The target was a lipoprotein from Neglectibacter timonensis, possibly a single domain of it.

Target sequence: MMKKSYFSLFLLTAALLLTGCAADKSAGPELRTYAYTASEEPVKPTLQFQEDGQFQFSYSVLSSQILCGAYEVQDDSLLLKAEGDSGIYVFRLNGEFLTFDAKASPKLPGFASIPDGAVFR

Starting nanobody, numbered sequentially along the chain: QVQLVESGGGSVQAGGSLRLSCAASGVTFSIAILGWFRQAPGKQREFVAAIDLATGKAYYADSVKGRFTITRDNAKNTMYLQMDSLKPEDTAVYYCNAAVQVAEYIYQRYWGQGTQVTVSS

This is the structural model for those sequences.
């Protein structure tokens, strides 16, 4: 077998960033739907977690999109790594519920009515 | 099964008007919200307008405020979108959407097949 180039391999290591789709599921949220029950919207915002380490965050019925991606737990912070360069949304794990940290999260569209400290049950 | 039927699409000159209708049938649960989304070629589906069927509260995208008016006829499970002062950038396929509450804090979204709106310069 003839060797052609020694330098072409430098670019391959950058392509492995996608392996994080399956998050570690140590001490994390329950695998159920959490809802912002105090919302005054006709369709409440929801967060759902799945066995494969993925989340779905439906922040408003006025969006045609649901934020999806892998999640990670760091101490009592829950990090939602949204696909498509949509950012990392931060919640606090508080026993049986989650608290939205708007200050540590990307800004949601103005039609989404989820304040800092919103409790998802 | 919930079915959404759009009507009223067509072609019009810039500055003209069209009226869209969406009739919902097969509803065995409460419809929380009825709305319109649109998709132009090569773009993501975007929100246009919606109405809360219980309260009559209307929601509008910034790009259509003051030009579009959404109304409801609860007796017929029908909503109407009056589109005035149409612009070429309003050209898209318009989709009716319903958010139907199927359990506590669980909603299912249904989509129509779409109706084409074309606005010529």

All structures and outcomes here were computed predictions, not measurements from an assay.

## Mutant 1: positions 29 and 59

With serine in place of Phe29 in CDR1 and arginine in place of Tyr59 in CDR2, the binder's predicted hold was stronger than the starting design's. Arg59 kept tyrosine's packing against target Leu62 and added a salt bridge to target Glu41, while binder Ile33 gained contact with target Pro42. Position 29 made no steady contact either way, so the charge pair was the likelier cause. This mutant became the current lead.

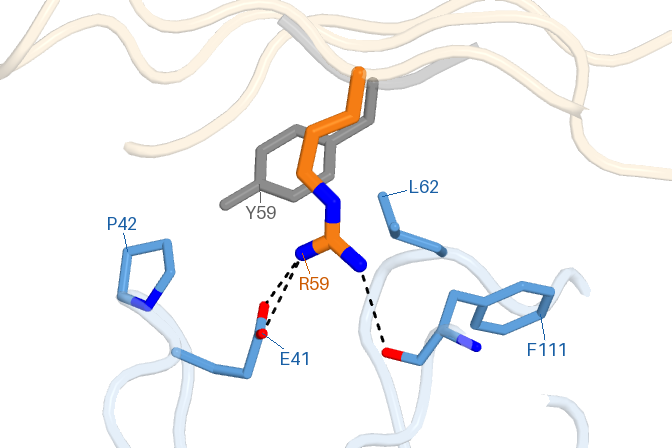
Arginine in place of Tyr59 near target Glu41 and Leu62, with the old side chain gray, the new one orange and target residues blue. These views use one predicted model apiece and draw its polar contacts as dashes; the text counts only contacts that most of the models share.

## Mutant 2: positions 59 and 109

Serine in place of Arg59, with asparagine in place of Arg109 in CDR3, greatly weakened predicted binding relative to the current lead. The model could not place this binder reliably. Besides the Glu41 salt bridge, it gave up Arg109, which had hydrogen-bonded to the backbone of target Val61 and Ser63. Either loss could have been responsible.

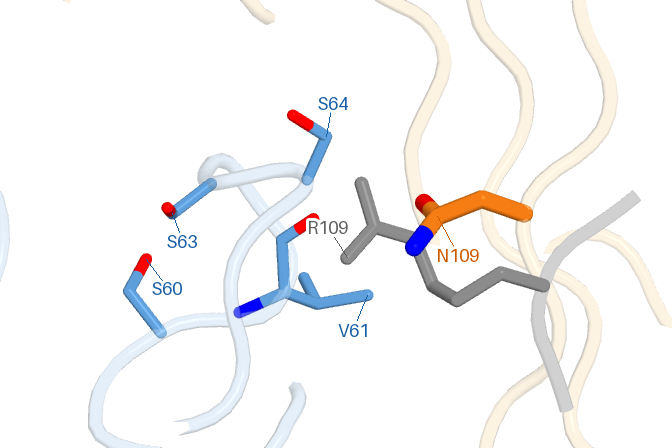
Asparagine in place of Arg109, with target Ser60, Val61, Ser63 and Ser64.

## Mutant 3: position 107

Arginine in place of Tyr107 in CDR3 seemed, in the model, to strongly disfavor complex formation. No dependable binding geometry emerged. Tyrosine had rested against target Val43, and a flexible, charged side chain was probably a poor partner for that nonpolar surface.

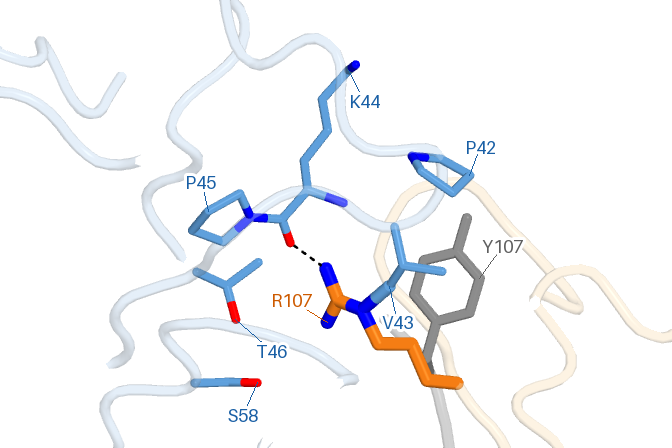
Arginine in place of Tyr107, with target Pro42, Val43 and Lys44.

## Mutant 4: position 59

Valine in place of Arg59 yielded a binder predicted to grip far less firmly than the current lead. Its position on the target was uncertain. Short, uncharged valine could not pair with target Glu41 and probably had less reach toward Leu62.

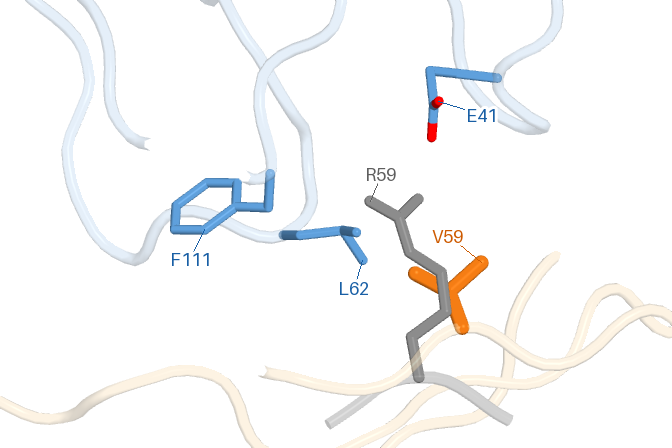
Valine in place of Arg59, with target Glu41, Leu62 and Phe111.

## Mutant 5: positions 105 and 107

With glutamate in place of Tyr105 and phenylalanine in place of Tyr107, both in CDR3, the predicted hold was weaker. Tyr105 had lain across target Ala35, Thr37 and Lys44. Glutamate touched only the lysine and formed no salt bridge despite their opposite charges. Phe107 still met target Val43, making the lost ring at 105 the likelier cause.

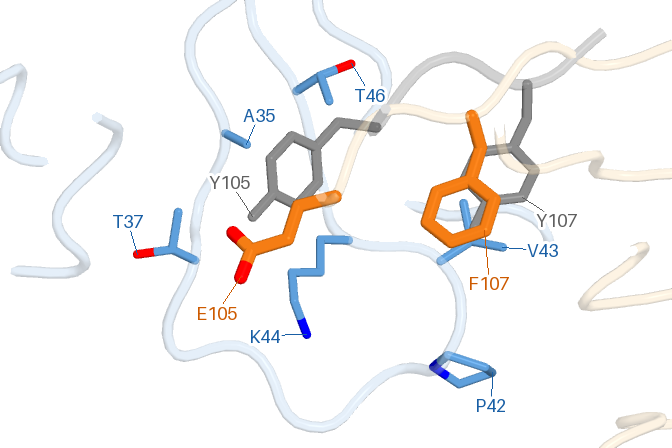
Glutamate in place of Tyr105 and phenylalanine in place of Tyr107, with target Ala35, Thr37, Val43 and Lys44.

## Mutant 6: positions 105 and 107

For arginine in place of Tyr105 and leucine in place of Tyr107, the computed binding was far weaker, with no trustworthy arrangement of the complex. Two packing rings were removed at once, and a positive charge may have been unwelcome near target Lys44. The two effects could not be separated.

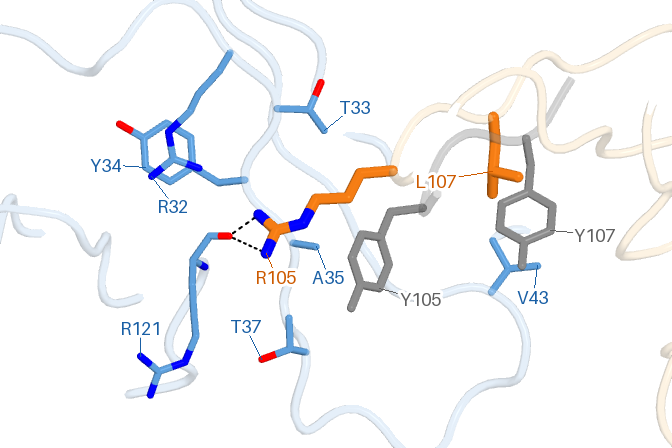
Arginine in place of Tyr105 and leucine in place of Tyr107, with target Thr33, Ala35, Thr37 and Val43.

## Mutant 7: position 107

Threonine in place of Tyr107 was predicted to disfavor complex formation. It still touched target Val43, but binder framework residue Trp111 lost its contact with target Ser64. The smaller side chain may have supported CDR3 less well than a ring.

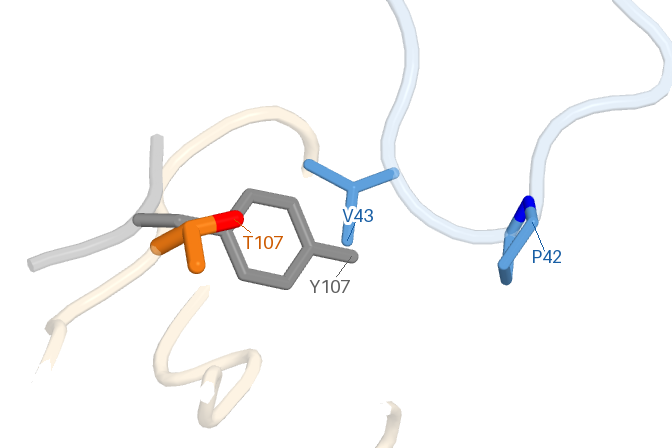
Threonine in place of Tyr107, with target Pro42 and Val43.

## Mutant 8: position 50

Asparagine in place of Ala50 in CDR2 gave a firmer predicted grip. Alanine had only grazed target Leu62, and asparagine brushed both Val61 and Leu62, while binder Asp52 lost contact with target Pro42. These small shifts did not explain the gain. The mutant became the current lead.

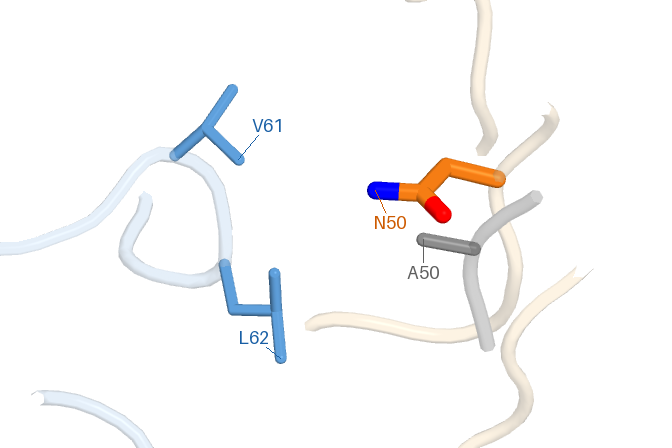
Asparagine in place of Ala50, with target Val61 and Leu62.

## Mutant 9: position 58

With threonine in place of Ala58 in CDR2, the modelled hold was essentially unchanged. Neither side chain made lasting contact with the target, so the added hydroxyl and methyl groups apparently had little to act on. The current lead kept alanine.

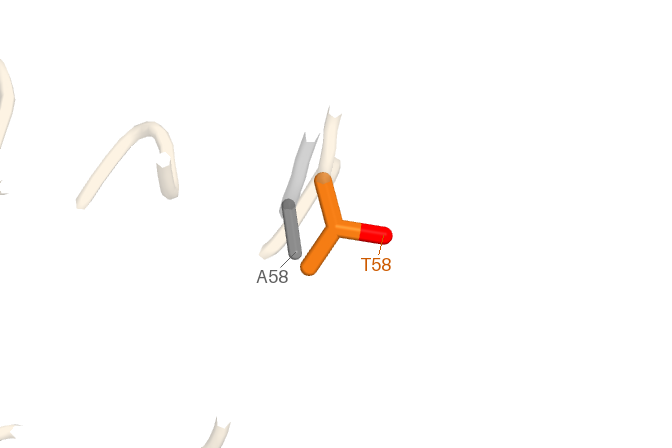
Threonine in place of Ala58, with no target residue near enough to be drawn.

## Mutant 10: positions 29, 31 and 59

Valine in place of Ser29, threonine in place of Ile31 and tyrosine in place of Arg59 together weakened predicted binding sharply. The two CDR1 positions had no steady target contact before or after. Tyr59 still packed against target Leu62 but lost the salt bridge to Glu41. That again suggested the charge mattered, although indirect CDR1 effects remained possible.

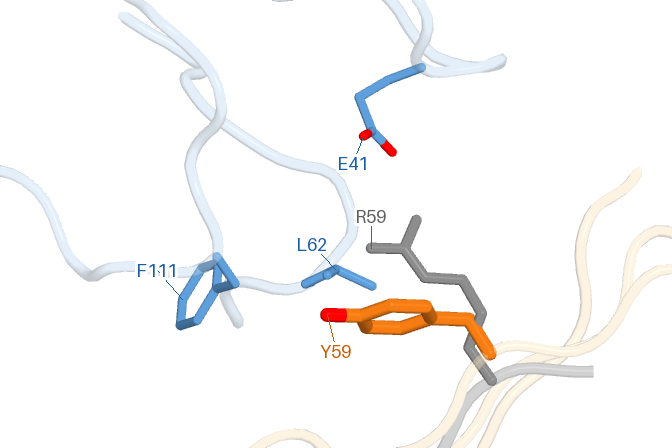
Tyrosine in place of Arg59, with target Glu41, Leu62 and Phe111.

## Mutant 11: position 106

Serine in place of Ile106 in CDR3 seemed to leave predicted complex formation about the same. Isoleucine had packed against Thr33 on a target strand, and serine did not, so that contact apparently contributed little. The replacement was not kept.

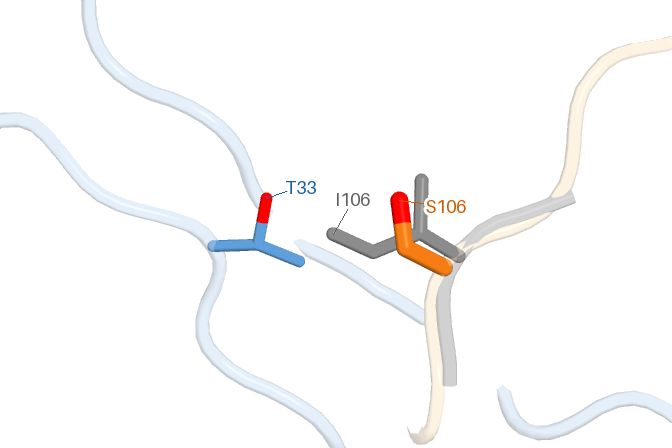
Serine in place of Ile106, with target Thr33.

## Mutant 12: position 107

Phenylalanine in place of Tyr107, this time alone, yielded a binder expected to grip about as firmly as the current lead. The ring still met target Val43, suggesting that the hydroxyl was dispensable and that Glu105 had caused the decline in mutant 5. Tyrosine was retained.

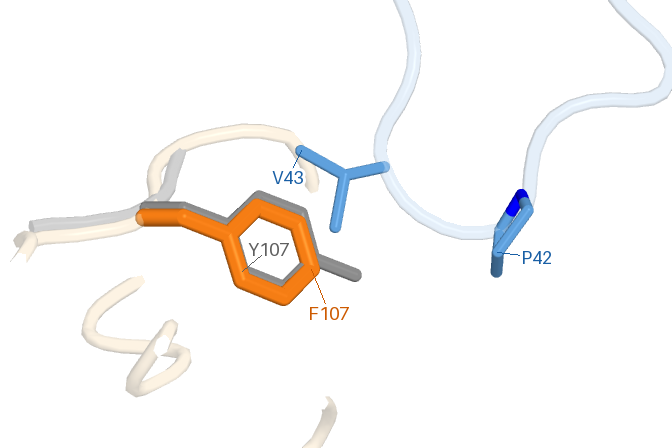
Phenylalanine in place of Tyr107, with target Pro42 and Val43.

## Mutant 13: position 33

With valine in place of Ile33 in CDR1, the predicted hold barely differed. Valine kept the contact with target Pro42 and added one with Val61. Binder Asp52 also returned to Pro42, and binder Tyr107 hydrogen-bonded to that proline's backbone. The extra contacts brought no clear benefit, and isoleucine stayed.

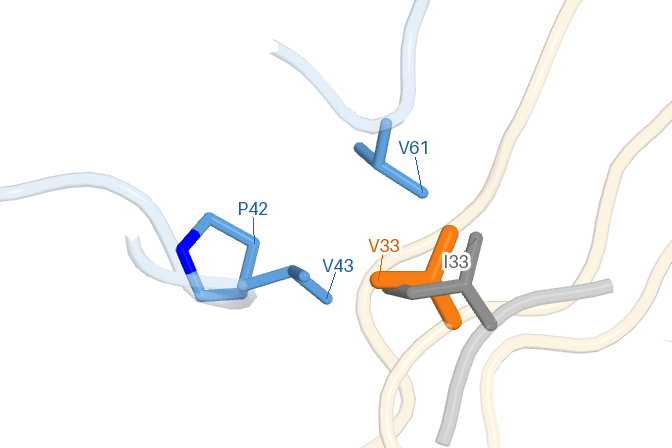
Valine in place of Ile33, with target Pro42, Val43 and Val61.

## Mutant 14: position 109

For leucine in place of Arg109, computed binding was much weaker. Arginine had packed against target Val61 and hydrogen-bonded to the backbone of Val61 and Ser63. Leucine, whose side chain cannot donate hydrogen bonds, merely skimmed Val61. This loop appeared to need a long, polar partner.

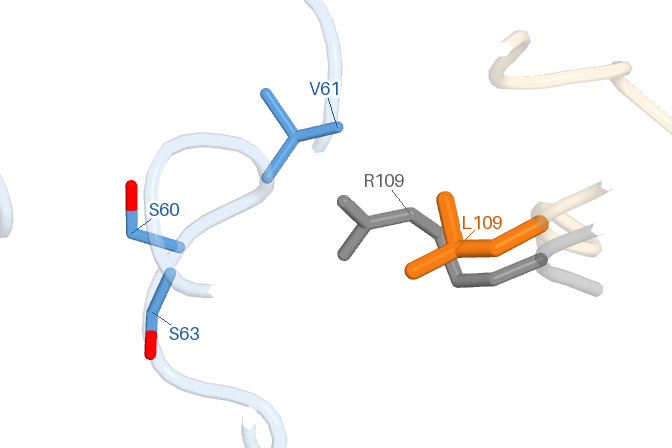
Leucine in place of Arg109, with target Ser60, Val61 and Ser63.

## Mutant 15: positions 99, 101 and 107

Tyrosine in place of Ala99, arginine in place of Gln101 and histidine in place of Tyr107, all in CDR3, were together predicted to favor complex formation. Tyr99 packed against target Val43 and Val61, which alanine had hardly reached. His107 kept a ring against Val43, and position 101 still made no steady contact.

Binder Arg109 left target Val61 and Ser63 to hydrogen-bond with the Ser64 backbone and pack against Ile66, and binder Asp52 regained target Pro42. Filling the space between the valines plausibly helped, but no replacement was tested alone. All three passed into the current lead.

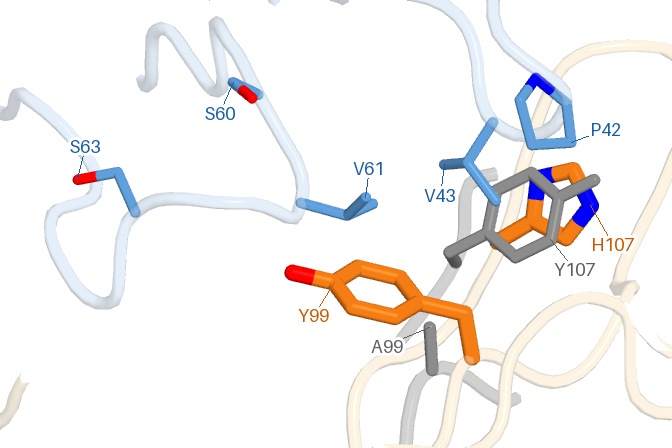
Tyrosine in place of Ala99 and histidine in place of Tyr107, with target Pro42, Val43 and Val61.

## Mutant 16: positions 99, 106 and 107

Methionine in place of Tyr99, leucine in place of Ile106 and phenylalanine in place of His107 loosened the predicted grip. Met99 reached target Val61 but not Val43, Leu106 only brushed target Thr33 and Gln48, and Phe107 stayed on Val43.

Binder Arg109 traded target Ser64 and Ile66 for the Ser60 backbone, binder Asp52 lost target Pro42, and binder Ile33 picked up both valines. Since changes at 106 and phenylalanine at 107 had been tolerated earlier, suspicion fell on position 99. The current lead stood.

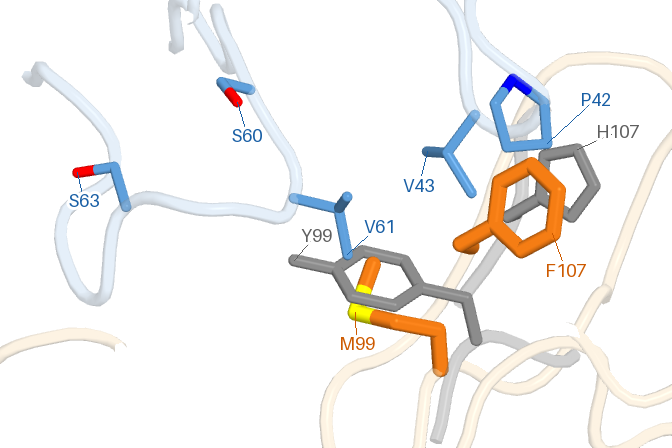
Methionine in place of Tyr99 and phenylalanine in place of His107, with target Val43, Ser60 and Val61.

## Mutant 17: positions 33, 52 and 99

With threonine in place of Ile33, glycine in place of Asp52 in CDR2 and isoleucine in place of Tyr99, the predicted hold was far weaker. Ile99 still touched both target valines, but positions 33 and 52 both lost target Pro42. Binder Arg109 exchanged its hydrogen bond to target Ser64 for bonds to Ser58, Ser60 and Ser63. Uncovering the proline may have been costly, though the combination left the cause open.

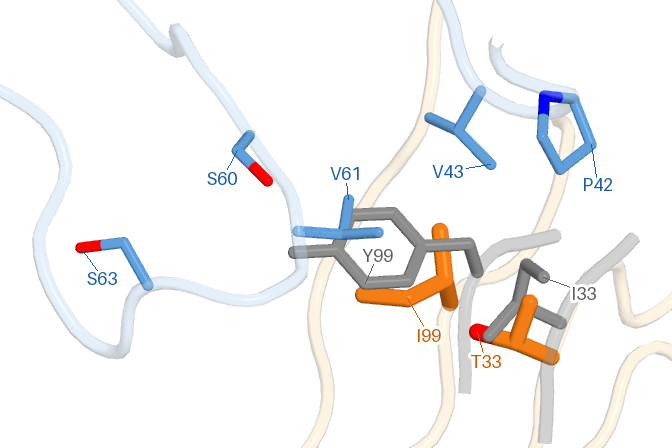
Isoleucine in place of Tyr99 and threonine in place of Ile33, with target Pro42, Val43 and Val61.

## What the predictions favored

Mutant 15 was the best design overall, with a confidently modelled interface and far better predicted binding than the start. It carried Ser29, Asn50, Arg59, Tyr99, Arg101 and His107.

Final sequence: QVQLVESGGGSVQAGGSLRLSCAASGVTSSIAILGWFRQAPGKQREFVANIDLATGKARYADSVKGRFTITRDNAKNTMYLQMDSLKPEDTAVYYCNAYVRVAEYIHQRYWGQGTQVTVSS

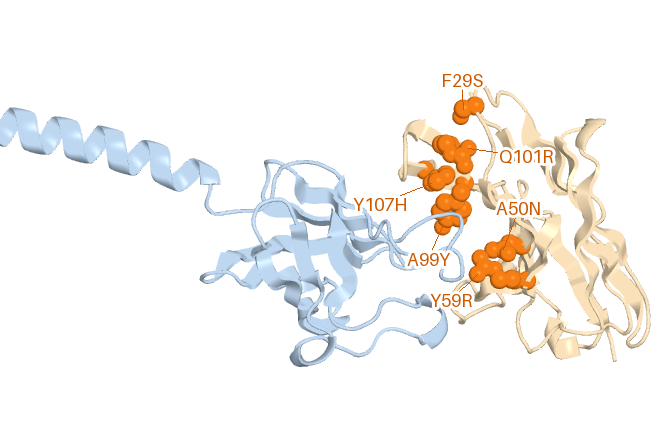
The final complex, with the target pale blue, the binder pale orange and side chains differing from the start as orange spheres.

The predictions favored a binder engaging two target loop segments, Glu41 to Lys44 and Val61 to Ile66. They preferred arginine at binder position 59 to pair with Glu41, and arginine at 109 to hydrogen-bond with the second segment's backbone. Rings suited binder positions 105, over target Ala35, Thr37 and Lys44, and 107, against Val43, and probably 99, between Val43 and Val61.

Isoleucine or valine at binder position 33 covered target Pro42, and asparagine at 50 helped for unclear reasons. Binder framework residues Phe37, Arg45, Phe47 and Trp111 met target Leu62 to Ser64 but were never varied. Binder positions 58 and 106 tolerated the single replacements tried. The predictions argued against removing either interface arginine, putting charged or small side chains where the rings packed, and, less certainly, leaving Pro42 uncovered.